The target is a toxin-activating lysine-acyltransferase from Morganella morganii, or possibly one domain of it. Its site combines an N-terminal strand and loop with helix, strand and loop residues further along the chain, and the binder is a nanobody (VHH). All structures and binding effects here are computed, and none has been measured.

Target sequence: MLKDIKNLRLIAPSLFPENSWSEAEVFGAMVWLWNKHSKYKLTAIDVASESLLAIIRSNNFALVVIDNKPIGYINWAYMNDNESNDYINNRMTYIEAVGKIEKSESKKTWVLSWFVPESTNYNKSVAKNNLLIKRIAKEVIFSEEIVYVIWHHHKKRNIVKKFKGLSVNKI

Starting nanobody: QVQLVESGGGLVQPGGSLRLSCAASRSLSDQKRVGWYRQAPGKERESVASHVIYSEPYYADSVKGRFTISRDNAKNTVYLQMNSLKPEDTAVYYCTTKRGVRSTFSWGQGTQVTVSS

Predicted starting complex, target first:
């Protein structure tokens, strides 16, 4: 499935550090995606900028672009059990969590945002684009590690899902 | 701990071609990113070409249209086809691989490419 996608561009500095992207390019793409969301499009620019620039400057994001149109993005952090518990229980802010960039054996990989709004250009269905982002996360971004996904549900942060990154064969 | 061994370097005249090979000690299908770096005497190591699986490849501006990265998973080998070589391409070339965002790069020992009359 992924091998059949033409003009797939992945902007993921932790995997692709050659810096073939600019901060302004990625910021614009993320704003484009937020503008497709009924609530996020209403975010004041100064608030959006703080969050999006923190994600970009962490280097721990993957922005998926197909045919020069952004499809969605994820970002992650590396947190030990105390840190993730503090984040889930609102003792740590989102921006503080984004800043947890140091890897170590005691730290697990936590996806903090999984942002796939309405279809941009590749698929009209949010569900199909979300499956694409999930495939990319499992097959390209994360390798043979357990990844935890945080869901923001009514004033709380909850673990929604975990998955294992794959070793990818040609199929 | 994939081990990488480069070969195919050597002396070539300007305008010539070389194909570098990078043999991996285990399956390349585990490696989400493959790439080539080079380092000329007295210069910083620079990325020449790289490819993240399913994505478009990257090439440095100085080599676009002249160099092509590829891989052959059946032979567990990464290639760099270098055409229209210039003296400025003289460097030690290093093969690299990376499993995913959490892992570190694996590096080969390098192979010398010298472009000179």
């Amino acid at each position: 499935m992924l091998k059949d996608i033409k003009n797939l561009r992945l902007i993921a500095p932790s995997l692709f550090p050659e810096n073939s992207w600019s901060e302004a390019e990625v910021f614009g793409a993320m704003v484009w995606l937020w503008n497709k969301h009924s609530k996020y499009k209403l975010t004041a620019i100064d608030v959006a900028s703080e969050s999006l620039l923190a994600i970009i400057r962490s280097n721990n994001f993957a922005l998926v672009v197909i045919d020069n149109k952004p499809i969605g993005y994820i970002n992650w952090a590396y947190m030990n059990d105390n840190e993730s518990n503090d984040y889930i229980n609102n003792r740590m802010t989102y921006i503080e969590a984004v800043g947890k960039i140091e890897k170590s054996e005691s730290k697990k990989t936590w996806v903090l945002s999984w942002f796939v709004p309405e279809s941009t250009n590749y698929n009209k269905s949010v569900a199909k684009n979300n499956l694409l982002i999930k495939r990319i996360a499992k097959e390209v971004i994360f390798s043979e590690e357990i990844v935890y996904v945080i869901w923001h549900h009514h004033k709380k942060r909850n673990i929604v899902k975990k998955f294992k990154g794959l070793s990818v064969n040609k199929i | 701990q994939v081990q990488l061994v480069e070969s195919g370097g050597g002396l070539v005249q300007p305008g010539g071609s070389l194909r570098l090979s990078c043999a991996a000690s285990r399956s390349l299908s585990d490696q989400k990113r493959v790439g080539w770096y080079r380092q000329a005497p007295g210069k910083e190591r620079e990325s020449v070409a790289s490819h993240v699986i399913y994505s478009e490849p990257y090439y440095a501006d100085s080599v676009k249209g002249r160099f092509t990265i590829s891989r052959d998973n059946a032979k567990n080998t990464v290639y760099l086809q270098m055409n229209s070589l210039k003296p400025e391409d003289t460097a030690v070339y290093y093969c690299t691989t990376k499993r995913g965002v959490r892992s570190t790069f694996s590096w080969g020992q390098g192979t010398q490419v010298t472009v000179s009359s």

Numbering runs sequentially along each chain and follows no antibody scheme. Edits always refer to the binder, and each mutant is built on the running best, which at first is the starting nanobody.

What G100→D/V101→P produces in the model is far weaker binding, with no reliable pose. In the running best, CDR3 residue G100 only grazes the target, while V101 rests against target S14, L15, W76, I141 and F142 and makes a backbone hydrogen bond with I141. Proline lacks a backbone NH and aspartate adds charge beside a greasy patch, so either could be responsible.

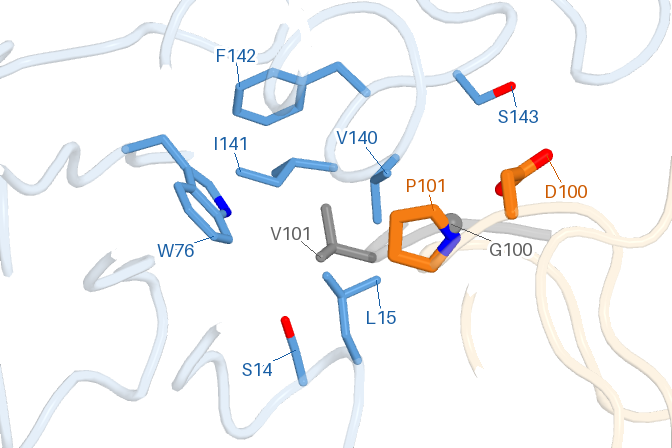
G100→D/V101→P near target L15, W76, I141 and F142, with old side chains in gray, new ones in orange and target residues in blue. Only one of the repeated predictions is pictured each time, with dashes for its possible hydrogen bonds; the text goes by what most predictions agree on, which may be fewer bonds.

Next to the running best, the D30→L/G100→L variant is predicted to bind much worse, and it has no dependable pose. Replacing CDR1 residue D30 removes a negative charge near target E144, which might be expected to help. Leucine at 100, though, may crowd target L15, I141 and S143. The paired edits leave the cause open.

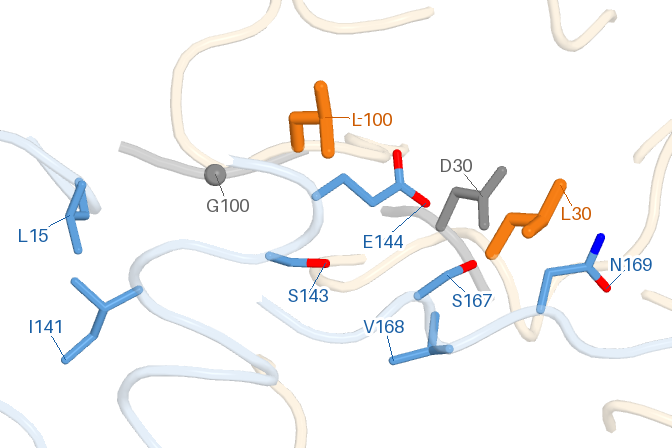
D30→L/G100→L with target L15, I141, S143 and E144.

The CDR2 edit V52→I is predicted to weaken binding to the target. Valine lies against target L15 and F16, and isoleucine keeps both while also reaching V140. The contacts do not explain the loss, though the space may simply suit the smaller side chain.

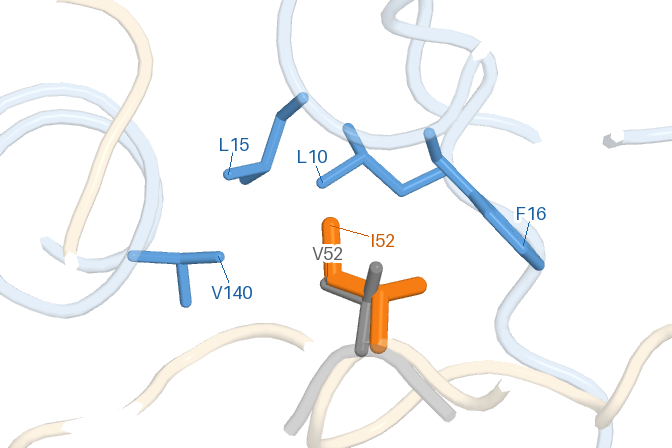
V52→I among target L10, L15, F16 and V140.

For the R33→I/R99→S variant, the computed strength of binding shrinks. R33 in CDR1 forms a salt bridge with target E18 and a hydrogen bond to the L15 backbone, whereas isoleucine offers only nonpolar contact with L15 and F16. In CDR3, R99 gives up its salt bridge with target E144, and S99 makes a backbone hydrogen bond with S143. Losing polar partners for the target's glutamates plausibly hurts, but the cost cannot be assigned to either edit.

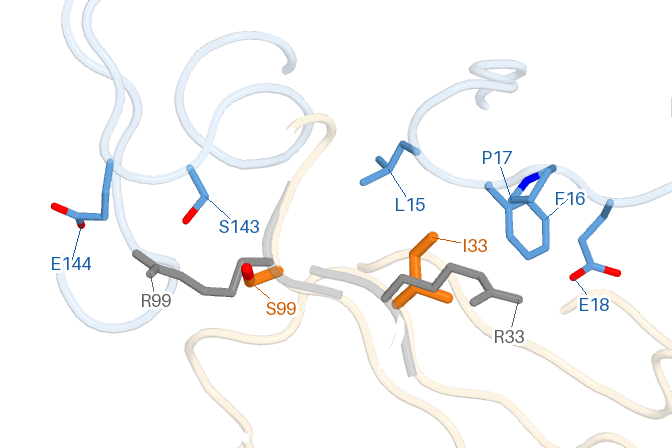
R33→I/R99→S with target L15, F16, E18, S143 and E144.

R102→L produces far weaker predicted binding, and the model finds no convincing pose. This CDR3 arginine lies along target Y78, pairs with E145, and hydrogen-bonds to T109 and the backbones of S104 and K107. Leucine can supply none of those polar interactions, which suggests that the arginine anchors the loop.

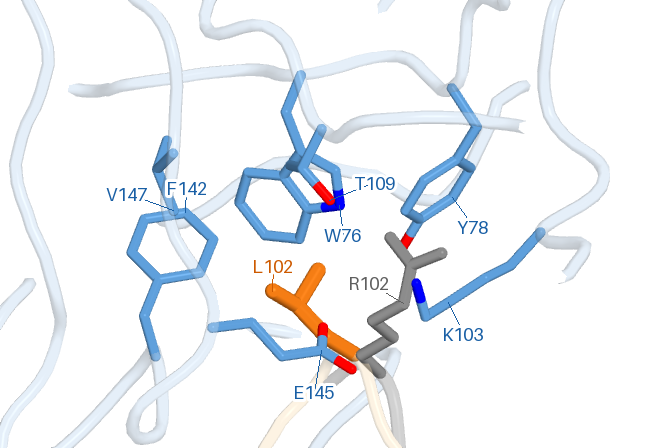
R102→L near target Y78, K103, T109 and E145.

Compared with the running best, the K98→R variant is expected to bind worse. Both side chains at this CDR3 position touch target L15 and sit near the like charge of target K103. Arginine adds a hydrogen bond to the target's S14 backbone, so the contacts alone do not account for the decline.

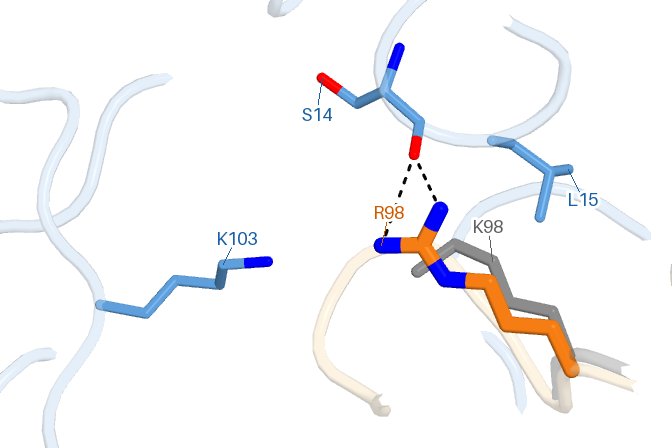
K98→R beside target S14, L15 and K103.

In CDR2, S55→V is predicted to strengthen binding, and this mutant becomes the running best. Serine hydrogen-bonds to the backbone of target L8 and L10, while valine nestles against L8, R9, L10 and F16. Covering this largely nonpolar surface seems to be worth more than the hydroxyl's bonds. Elsewhere, binder K32 gains a hydrogen bond to the target's K138 backbone, and binder Y54 loses contact with V140.

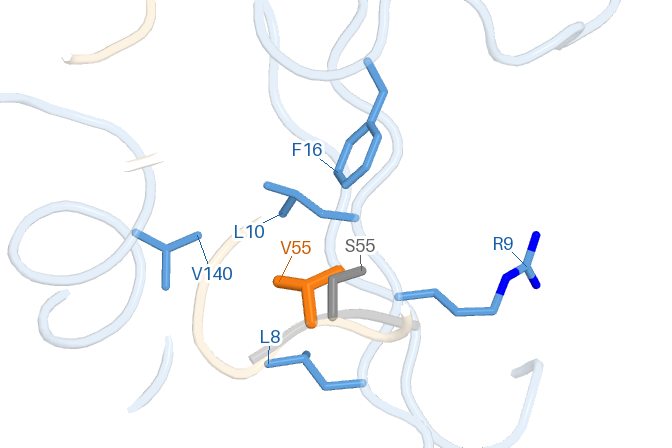
S55→V against target L8, R9, L10 and F16.

For the Q31→I/G100→V variant, modelled binding strength falls sharply. Neither glutamine nor isoleucine holds a steady contact at CDR1 position 31, and V100 presses on target S143. Binder S29 loses its backbone hydrogen bond with target V168, and binder K32 loses its contacts with the K138 backbone and the E139 side chain. A branched residue at 100 may displace the neighbouring CDR1, although an effect of I31 on that loop is also possible.

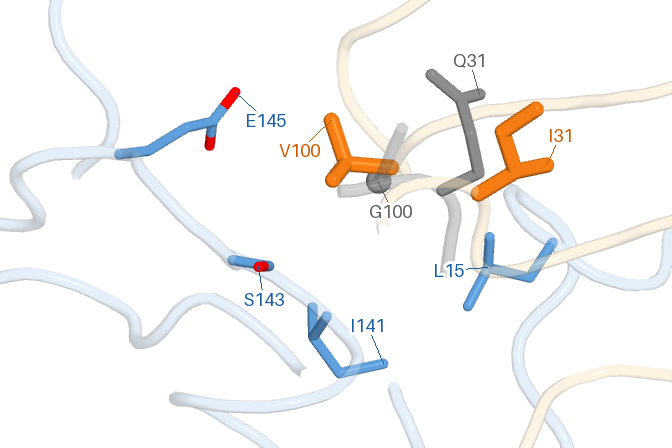
Q31→I/G100→V with target L15, I141, S143 and E145.

What K98→R produces, now alongside V55, is much weaker predicted binding. Arginine again reaches the target's S14 backbone, but here it gives up the contact with L15 and sits near the positive target K103. Binder S50 also loses its hydrogen bond to E18, and binder K32 loosens its hold on K138 and E139. In both backgrounds, the bulkier guanidinium group appears to fit less well than lysine's amine.

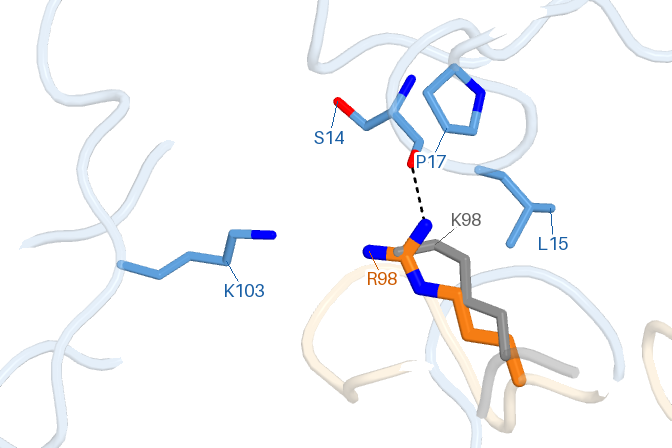
K98→R with target S14, L15, P17 and K103.

Next to the running best, the R33→Y/I53→V variant is predicted to bind better, and both edits are carried forward. Y33 replaces the salt bridge to target E18 with a hydrogen bond and lies across L15, F16 and E18, though the bond to the L15 backbone is lost. In CDR2, V53 touches target V140 as well as V168, and framework Y37 comes into contact with E18. The individual contributions are not separated, but a positive charge at 33 is evidently dispensable.

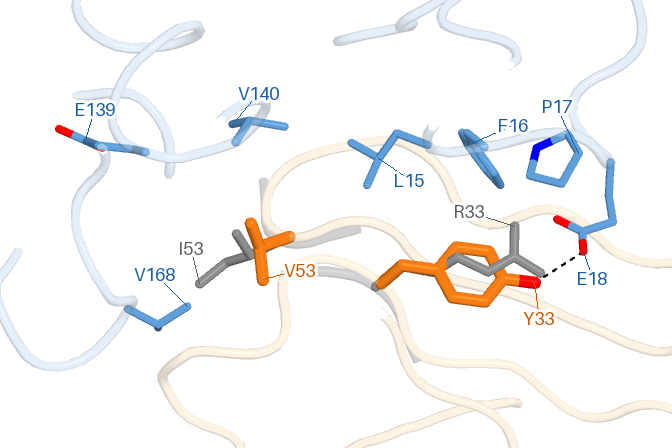
R33→Y/I53→V with target L15, F16, E18, V140 and V168.

The CDR1 and CDR3 pair Y33→N/S103→D is predicted to strengthen binding, giving a new running best. Asparagine gives up the ring's packing but keeps a hydrogen bond to target E18 and restores the one to the L15 backbone, a role well suited to a small amide. Binder position 103 stays peripheral, brushing target K103 as serine and S143 as aspartate. The contacts point to N33 as the likelier contributor, but neither edit is tested alone.

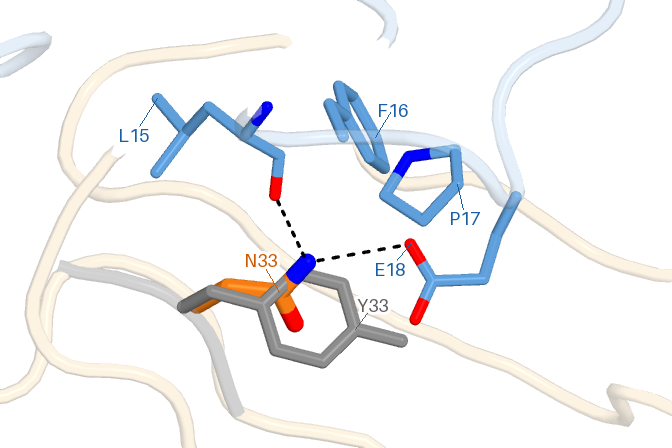
Y33→N beside target L15, F16, P17 and E18.

For the V101→D variant, the expected strength of binding drops steeply. Aspartate forms hydrogen bonds with target S14, W76 and Y78 and a salt bridge with target K103, all attractive on paper. However, it loses valine's contact with L15 and places a charge against W76, I141 and F142, close to the negative E145. The new bonds probably cannot repay the cost of stripping water from a carboxylate in this mostly hydrophobic pocket.

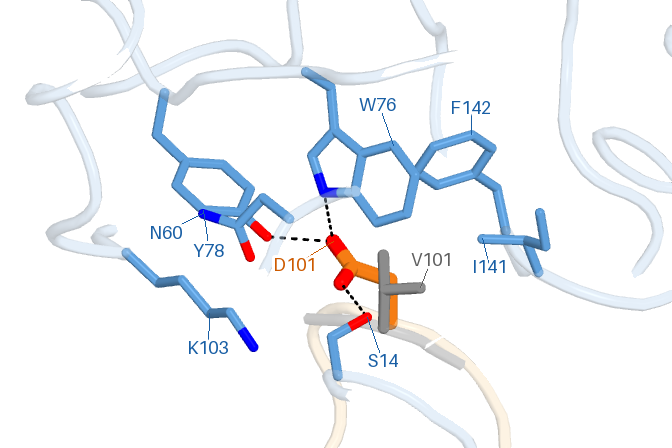
V101→D among target S14, W76, Y78, K103, I141 and F142.

V53→I produces essentially unaltered predicted binding, so the running best keeps valine. Both residues lie on target V140 and V168, and only valine also touches I171. This nonpolar patch seems to accept either side chain, which hints that the earlier gain from R33→Y/I53→V owes more to position 33.

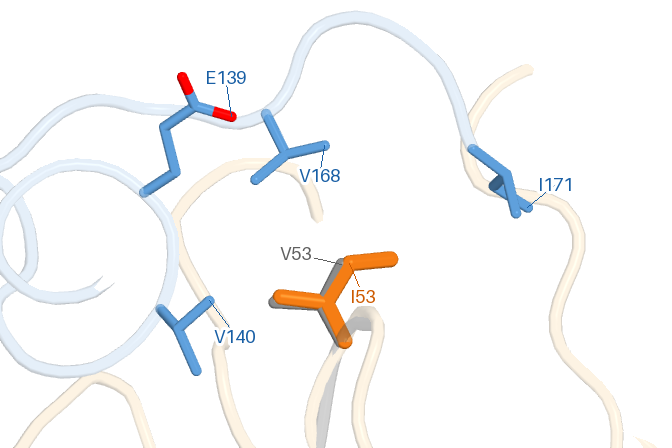
V53→I with target E139, V140, V168 and I171.

Set against the running best, the Y58→F variant binds about equally well in the model, and the edit is not kept. Either ring at this CDR2 position rests on target F16, E18 and N19. The ring appears to do the work, with little help from the hydroxyl.

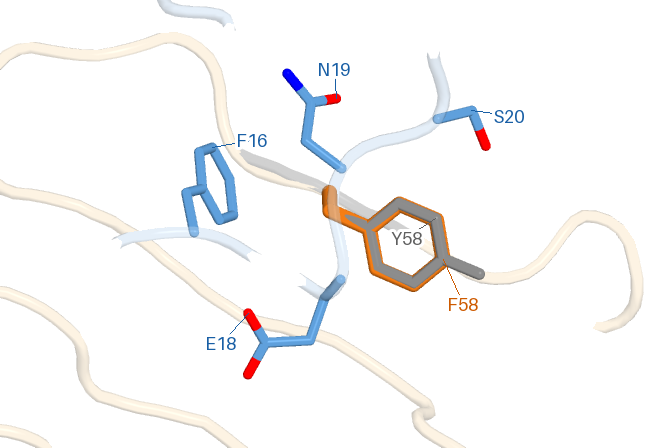
Y58→F against target F16, E18, N19 and S20.

K32→M/V55→I, in CDR1 and CDR2, is predicted to weaken binding greatly. K32 runs along target L15, E139 and V140 and hydrogen-bonds to the backbones of E139 and L166, whereas methionine touches only V168. I55 stays on target L8, R9 and L10 but loses F16. The pose shifts, and binder N33 and Y37 both lose their hydrogen bonds to E18. Removing the lysine's amine is a plausible cause, but the larger residue at 55 may share the blame.

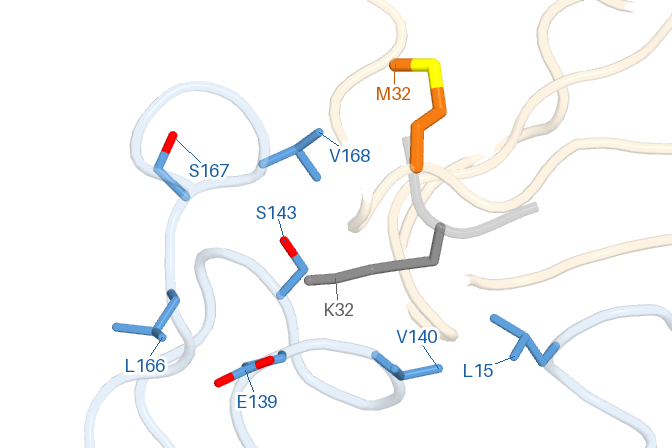
K32→M with target L15, E139, V140, L166 and V168.

For the G100→S variant, predicted binding strength holds about steady, and the running best retains glycine. Serine touches target S143 and hydrogen-bonds to the backbones of I141 and S143, while binder K32 and Y54 lose some packing. Position 100 therefore tolerates a small polar side chain. That fits the idea of limited room there, although the aspartate, leucine and valine variants all carry a second edit.

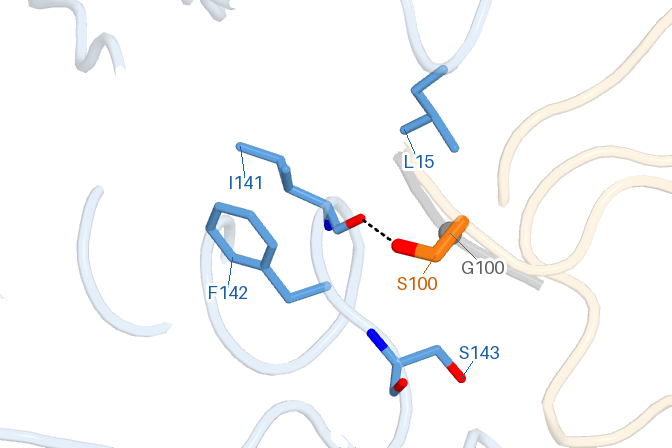
G100→S beside target L15, I141, F142 and S143.

The best design overall is the one reached with Y33→N/S103→D. Relative to the start it carries R33→N/I53→V/S55→V/S103→D, and it is predicted to bind far better, with a confidently modelled interface.

Final nanobody: QVQLVESGGGLVQPGGSLRLSCAASRSLSDQKNVGWYRQAPGKERESVASHVVYVEPYYADSVKGRFTISRDNAKNTVYLQMNSLKPEDTAVYYCTTKRGVRDTFSWGQGTQVTVSS

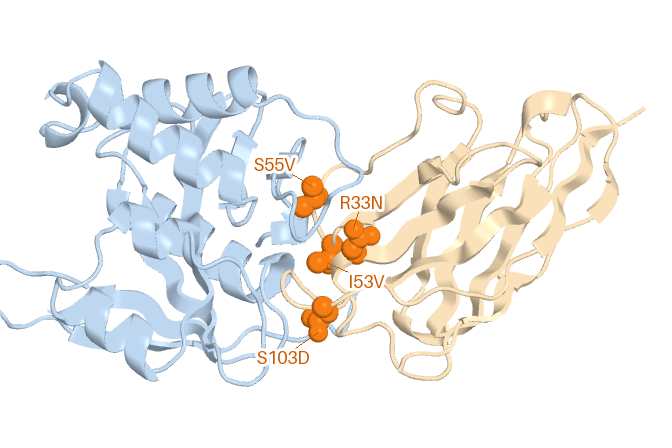
The whole final complex, with the target in pale blue, the binder in pale orange and the side chains that differ from the start as orange spheres.

Against this target, the predictions favor a CDR3 with hydrophobic valine at 101, in the pocket lined by target L15, W76, I141 and F142, and arginine at 102, reaching the polar groups around target S104, K107 and T109. Binder position 100 does best as glycine or serine, and 98 as lysine. In CDR1, they favor keeping K32 against the target's E139 and L166 backbones, with a hydrogen-bonding residue such as asparagine at 33 to meet E18 and the L15 backbone.

In CDR2, the predictions favor compact nonpolar side chains: valine at 52 on target L15 and F16, valine at 55 on the L8–L10 strand, and valine or isoleucine at 53 on V140 and V168. Tyrosine or phenylalanine serves at 58. They argue against a negative charge at 101, leucine at 102, arginine at 98, isoleucine at 52 and, less certainly, anything larger than serine at 100. Added hydrogen bonds are a poor guide on this surface unless the side chain also suits the size and polarity of its surroundings.